Client: The target is the archaeal A-type ATP synthase subunit F.

Target sequence: MEIAVIGSQDFIVGFRLAGIRKVHETTSETIQDRIIQILESEDIGILVINMKEMERLPSALRERLEESSSPVVIPVGTEEGDMRDKVRRAIGVDLYKGA

Starting nanobody: EVQLVESGGGLVQPGRSLTLSCAASGFIVSDARTGWYRQAPGKQRELVAAIVEDSINYADSVKGRFTISRDNAKNSIYLQMNSLRPEDTALYYCAAFDLRTLKRYWGQGTQVTVSS

Predicted starting complex, target first:
């Protein structure tokens, strides 16, 4: 089970620097297709998405993401720039640290 | 059984218009993200336009020229293509992602050729 991160370049850069391999830059034009590709994938266990981008999705797609268990969808805000702490608090593990 | 059947492709001169149609069976278009993709020779398949609920997305290259629409009563989607350019030449696919089942479906495609 892998972790995928999608969003603007500013949102995703910290995750890429932390060593997450499946990091994809998206725009308002491409984000829905990327989400669908991730939902089709069997190897993504966690999807990290900008909270503002998730709120702007059509309700049918947003509700499907909220119901998803594979991947588990973690919406993360970009306020103040501490993405690692926000992800850790949301899911209870530090995704950036090794075992 | 799910089917997507495209129609309306053809050969047209630059600047002219075409309308593509896609009739769906085996799922409800209003429960899906539906749209049009195209693939030109030697290129990867790319999104042209998609619709889910009231949300519509277009590729930058077609904004202002193409219009997607959905008719829930006919379980169909359409692509109005105006001001066609040679660069629009491609095989156009109707596609759907059913949000209830998480299954993706593709039509066989309809060829659009824009040539002087």
């Amino acid at each position: 089970m892998e972790i995928a991160v999608i969003g603007s370049q500013d949102f995703i850069v910290g995750f890429r620097l932390a060593g997450i391999r499946k990091v994809h830059e998206t725009t308002s034009e491409t984000i829905q297709d990327r989400i669908i590709q991730i939902l089709e994938s069997e190897d993504i266990g966690i999807l990290v998405i900008n909270m503002k981008e998730m709120e702007r999705l059509p309700s049918a797609l947003r509700e499907r993401l909220e119901e998803s268990s594979s991947p588990v969808v973690i919406p993360v805000g970009t306020e103040e720039g501490d993405m690692r702490d926000k992800v850790r608090r949301a899911i209870g593990v530090d995704l950036y640290k090794g075992a | 059984e799910v089917q997507l059947v495209e129609s309306g492709g053809g050969l047209v001169q630059p600047g002219r218009s075409l309308t593509l149609s896609c009739a769906a069976s085996g799922f409800i278009v209003s429960d899906a993200r539906t749209g049009w993709y195209r693939q030109a020779p030697g290129k990867q398949r790319e999104l042209v336009a998609a619709i889910v609920e009231d949300s519509i997305n277009y590729a930058d290259s077609v904004k202002g020229r193409f219009t997607i629409s959905r008719d829930n009563a006919k379980n169909s989607i359409y692509l109005q293509m105006n001001s066609l350019r040679p660069e629009d030449t491609a095989l156009y696919y109707c596609a759907a992602f059913d949000l209830r089942t998480l299954k993706r479906y593709w039509g066989q495609g309809t060829q659009v050729t824009v040539s002087s």

Consultant: All structures and changes in binding discussed here are computed predictions, unconfirmed by measurement.

Client: With residues numbered sequentially along each chain, what does the binder replacement R33A do?

Consultant: R33, in CDR1, forms a salt bridge with target D33, hydrogen-bonds to Q32 and rests against Q32 and I36. Predicted binding is greatly reduced. No reliable complex emerges, probably because alanine is too short to reach those partners.

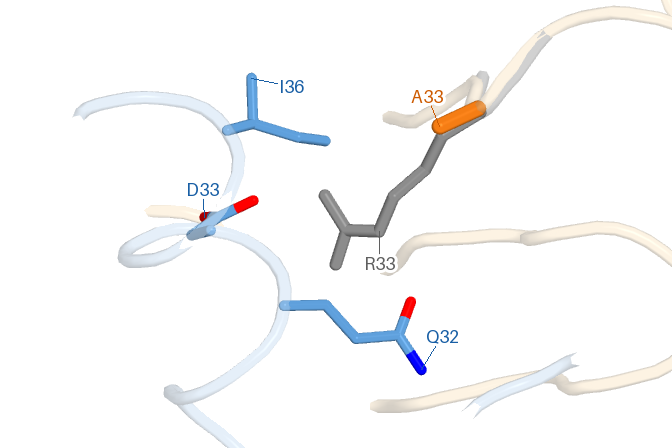
R33A overlaid on the earlier design's pose, with the old side chain gray, the new one orange and target Q32, D33 and I36 blue. These views use one predicted model apiece and draw its polar contacts as dashes; the text goes by what most predictions agree on, which may be fewer bonds.

Client: What about L99T in CDR3?

Consultant: L99 touches target A60, and its backbone hydrogen-bonds to target R64. The calculation strongly disfavors this candidate and finds no convincing placement. Short, polar threonine may cover the target helix poorly.

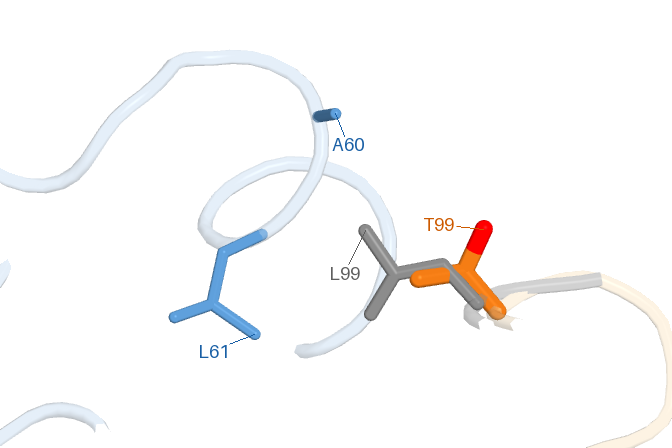
L99T overlaid on the earlier design's pose, beside target A60 and L61.

Client: And S55L in CDR2?

Consultant: S55 hydrogen-bonds to target Q32 and lies against P58. Predicted binding is reduced. Leucine keeps the proline contact but cannot make the hydrogen bond, a plausible cost. Binder N57 also loses Q32, and contacts around target E29 rearrange, breaking its salt bridge with binder K63.

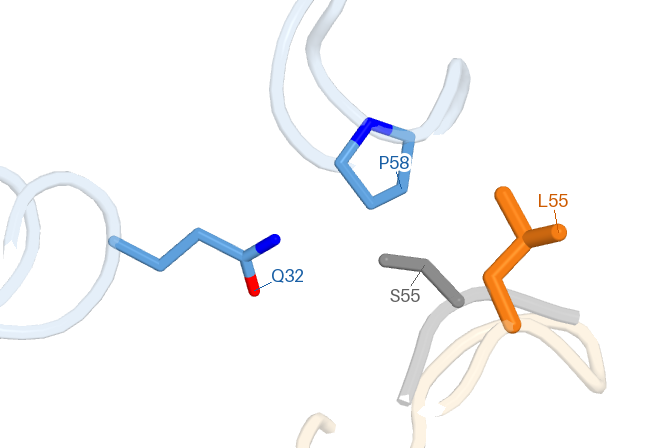
S55L with target Q32 and P58.

Client: How does L99W fare?

Consultant: It replaces the leucine resting on target A60, and is predicted to be damaging. Tryptophan keeps that contact and the backbone bond, and also leans on target R64, while binder N57 loses Q32. These contacts do not clearly explain the decline.

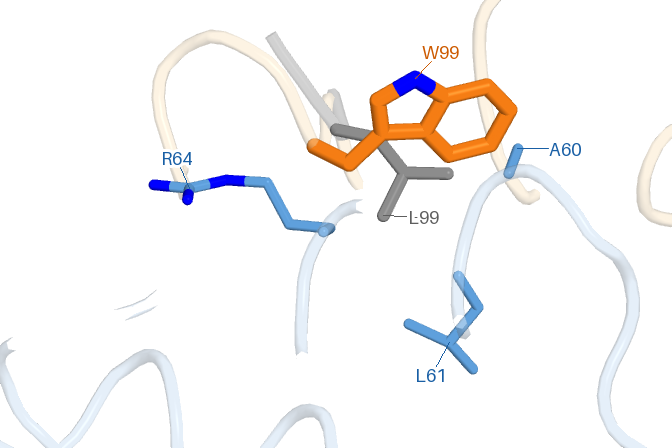
L99W with target A60, L61 and R64.

Client: What happens with F97L?

Consultant: F97, in CDR3, sits against target I36, L39 and E40. Predicted binding is sharply reduced, with no dependable bound arrangement. This helical patch seems to need the broad ring more than hydrophobicity alone.

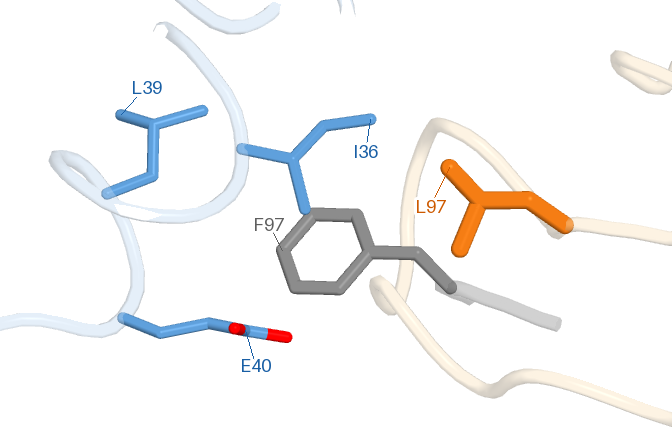
F97L with target I36, L39 and E40.

Client: And S55W?

Consultant: This removes the serine contacting target Q32 and P58. It is predicted to be tolerated, without displacing the incumbent. Tryptophan keeps P58 and loses the Q32 bond, as leucine does; perhaps its larger surface compensates.

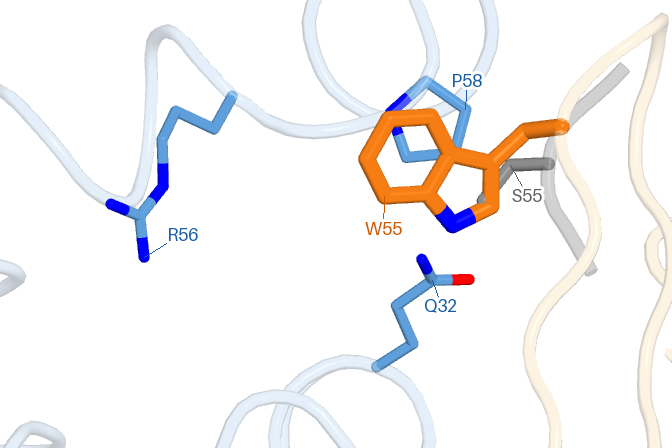
S55W with target Q32, R56 and P58.

Client: What does E53W do?

Consultant: E53, in CDR2, nestles against target P58, S59 and A60, hydrogen-bonding to the S59 side chain and the backbone of S59 and A60. The replacement is heavily disfavored by the calculation, and no trustworthy complex results. Glutamate probably caps the start of that helix, which tryptophan cannot do.

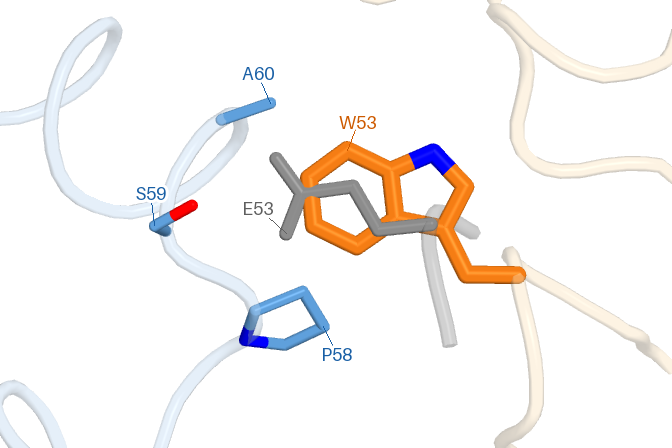
E53W with target P58, S59 and A60.

Client: How about F97I?

Consultant: The ring spanning target I36, L39 and E40 is removed, and predicted binding is reduced. Isoleucine reaches only I36. Binder L102 picks up L39, but some CDR2 contacts disappear. Again, a smaller aliphatic group appears to cover too little.

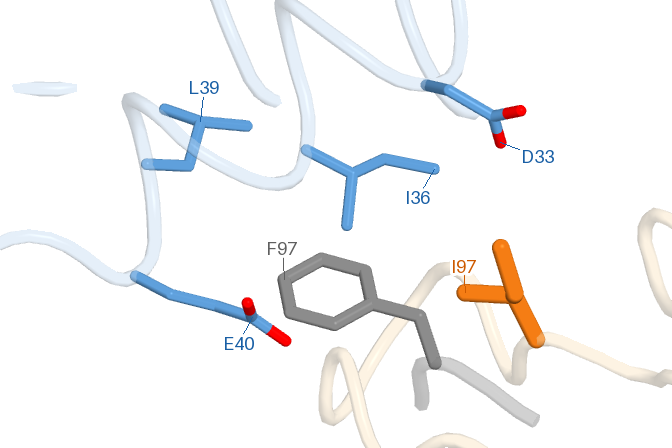
F97I with target D33, I36, L39 and E40.

Client: And R33K?

Consultant: Lysine replaces the arginine engaging target Q32, D33 and I36. This is predicted to be severely damaging, leaving no credible docking arrangement. Positive charge alone is apparently insufficient; arginine's flat, hydrogen-bonding tip may matter.

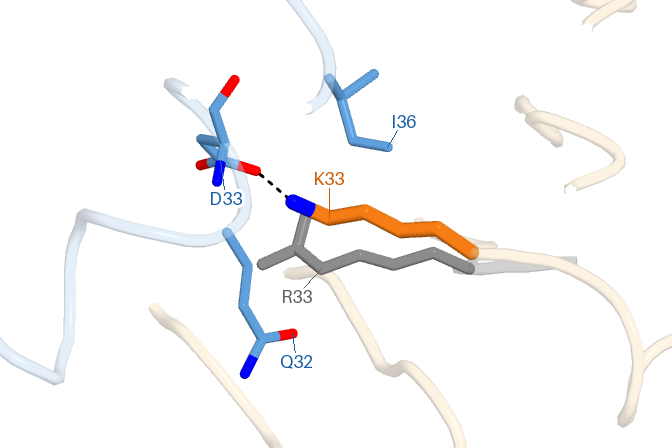
R33K with target Q32, D33 and I36.

Client: What comes of V52L?

Consultant: V52, in CDR2, touches target P58. Predicted binding is improved, and this candidate becomes the incumbent. Leucine still meets P58, while the backbone of binder Y58 bonds to target E29 and binder L99 reaches target L61. Binder D60 no longer sits near the like-charged E29, though E53 loses its packing against target A60 and N57 its bond to Q32. The longer side chain may settle the interface slightly differently.

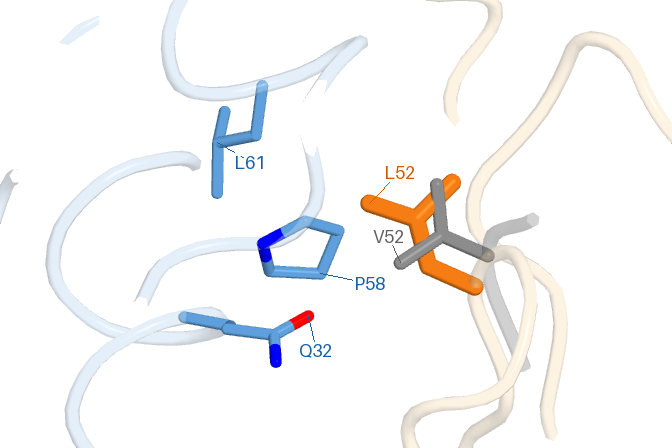
V52L with target Q32, P58 and L61.

Client: With V52L carried forward, what does R33L do?

Consultant: Here R33 lies against target Q32, D33 and I36, with its hydrogen bond and salt bridge intact. The calculation disfavors the replacement. Leucine retains only I36, and although binder R104 gains a salt bridge to D33, that apparently cannot repay the lost polar contacts.

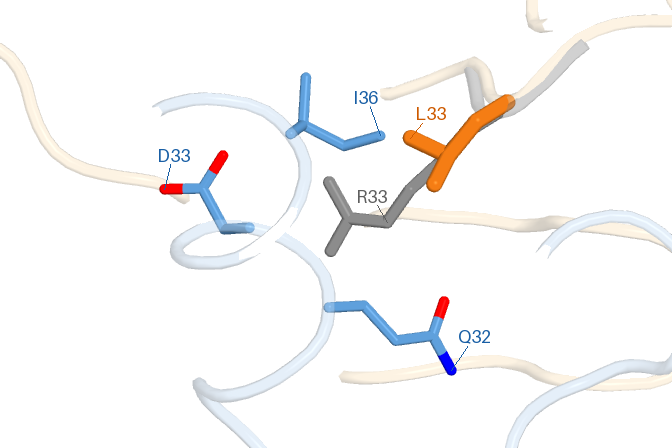
R33L with target Q32, D33 and I36.

Client: What about Y58L in CDR2?

Consultant: Y58 hydrogen-bonds through its backbone to target E29. Predicted binding is essentially unchanged, so the incumbent stays. Leucine only grazes E29, and binder N57 loses its packing there and a bond to the backbone of target S28. Those loop contacts seem to contribute little.

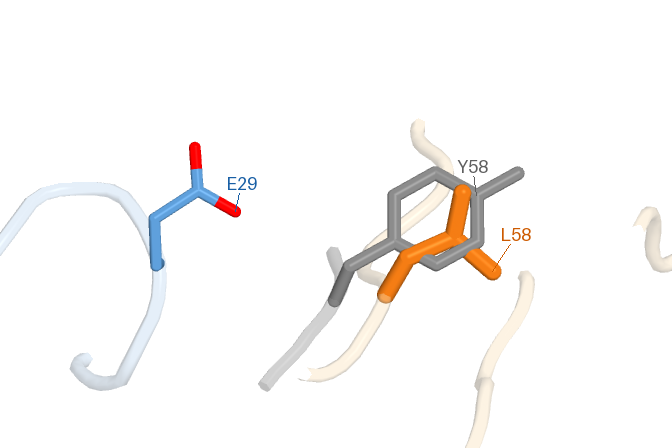
Y58L with target E29.

Client: And Y58G?

Consultant: This strips the side chain from the same residue beside target E29. It is predicted to be tolerated, with no gain to carry forward. Glycine preserves the backbone bond, and binder N57 regains target Q32, suggesting that the ring is dispensable.

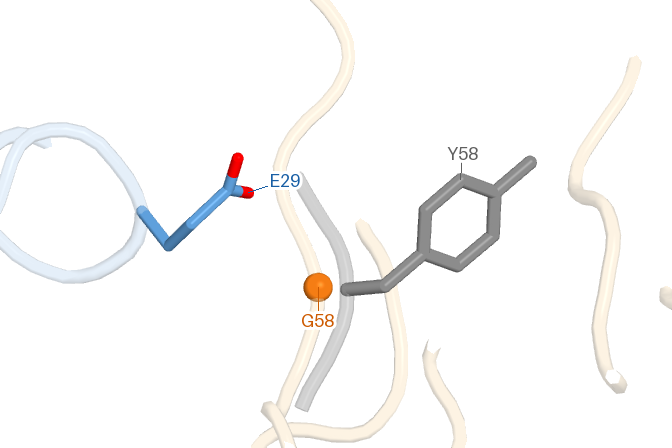
Y58G with target E29.

Client: How does R33Y fare?

Consultant: It gives up arginine's salt bridge to target D33, hydrogen bond to Q32 and contact with I36. The candidate is favored by the calculation and becomes the incumbent. Tyrosine hydrogen-bonds to D33 and lies against D33 and I36, while binder N57 recovers Q32. A flat group with a hydrogen-bond donor probably suits this partly acidic, partly hydrophobic spot. Arginine and tyrosine offer that combination, whereas alanine, lysine and leucine do not.

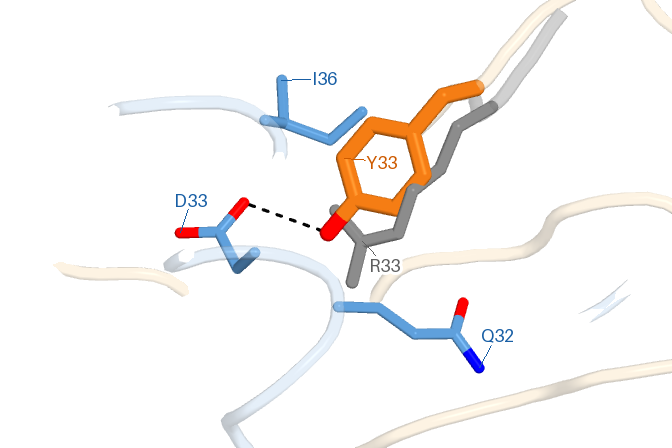
R33Y with target Q32, D33 and I36.

Client: On top of R33Y and V52L, what does V29L do?

Consultant: V29, in CDR1, has no persistent contact with the target. Predicted binding is about the same, and the incumbent stands. Leucine makes no lasting contact either, which probably explains the indifference, although binder L52 now touches target L61.

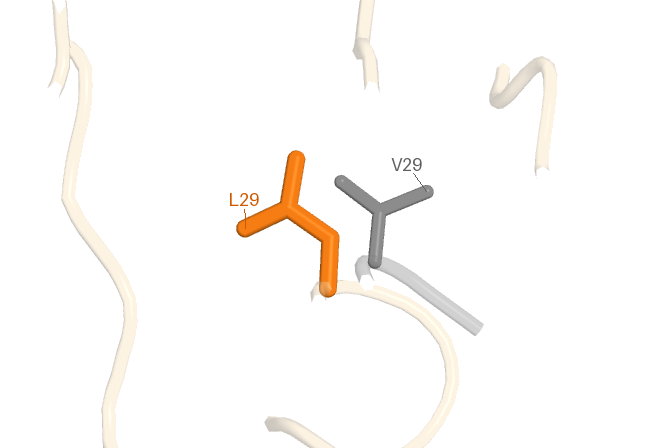
V29L, with no target residue near enough to be drawn.

Client: And A32G?

Consultant: Binder A32, also in CDR1, lacks a stable partner on the target. The replacement is predicted to be neutral and is not kept. Glycine is likewise unengaged, and binder L52 again reaches target L61 without evident benefit.

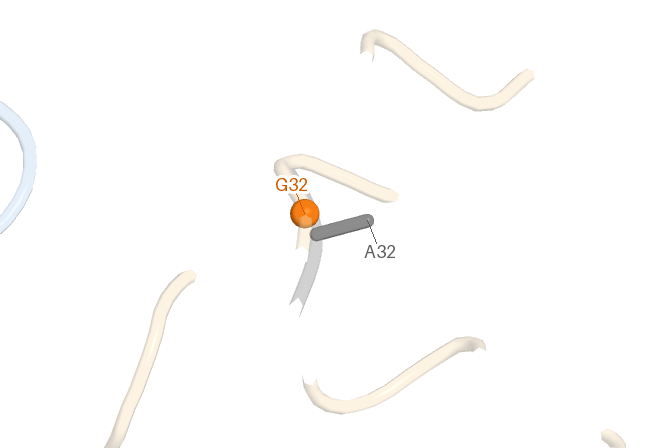
A32G, with no target residue near enough to be drawn.

Client: Which candidate is best overall?

Consultant: The one combining R33Y and V52L. Its predicted binding is greatly improved over the start, and its interface is modelled with confidence.

Final nanobody: EVQLVESGGGLVQPGRSLTLSCAASGFIVSDAYTGWYRQAPGKQRELVAAILEDSINYADSVKGRFTISRDNAKNSIYLQMNSLRPEDTALYYCAAFDLRTLKRYWGQGTQVTVSS

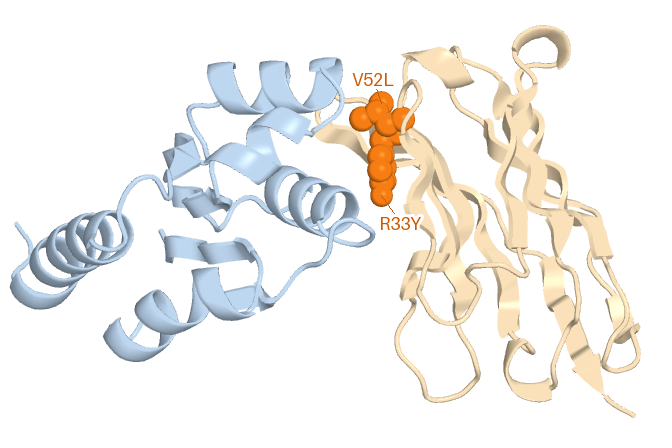
The whole final complex, with the target pale blue, the binder pale orange and side chains differing from the start as orange spheres.

Client: What does this target want from a binder?

Consultant: The predictions favor an interface carried by binder positions 33, 53, 97 and 99, all facing helical parts of the target. At 33 they prefer a flat hydrogen-bond donor, with tyrosine the best tried, to meet target D33 and I36. At 53 they favor keeping glutamate to bond with target S59 and A60, although tryptophan is the only comparison. Position 97 does best with phenylalanine across target I36, L39 and E40, and 99 with a medium-sized hydrophobic leucine against target A60 and L61. At 52, leucine is preferred to valine beside target P58.

Binder positions 29, 32 and 58 accept the replacements tried, without predicted gain. The calculations argue against alanine, lysine or leucine at 33, tryptophan at 53, smaller aliphatic groups at 97, and threonine or tryptophan at 99. At 55 they accept serine or tryptophan but disfavor leucine, so adding hydrophobic surface is no general route to better predicted binding.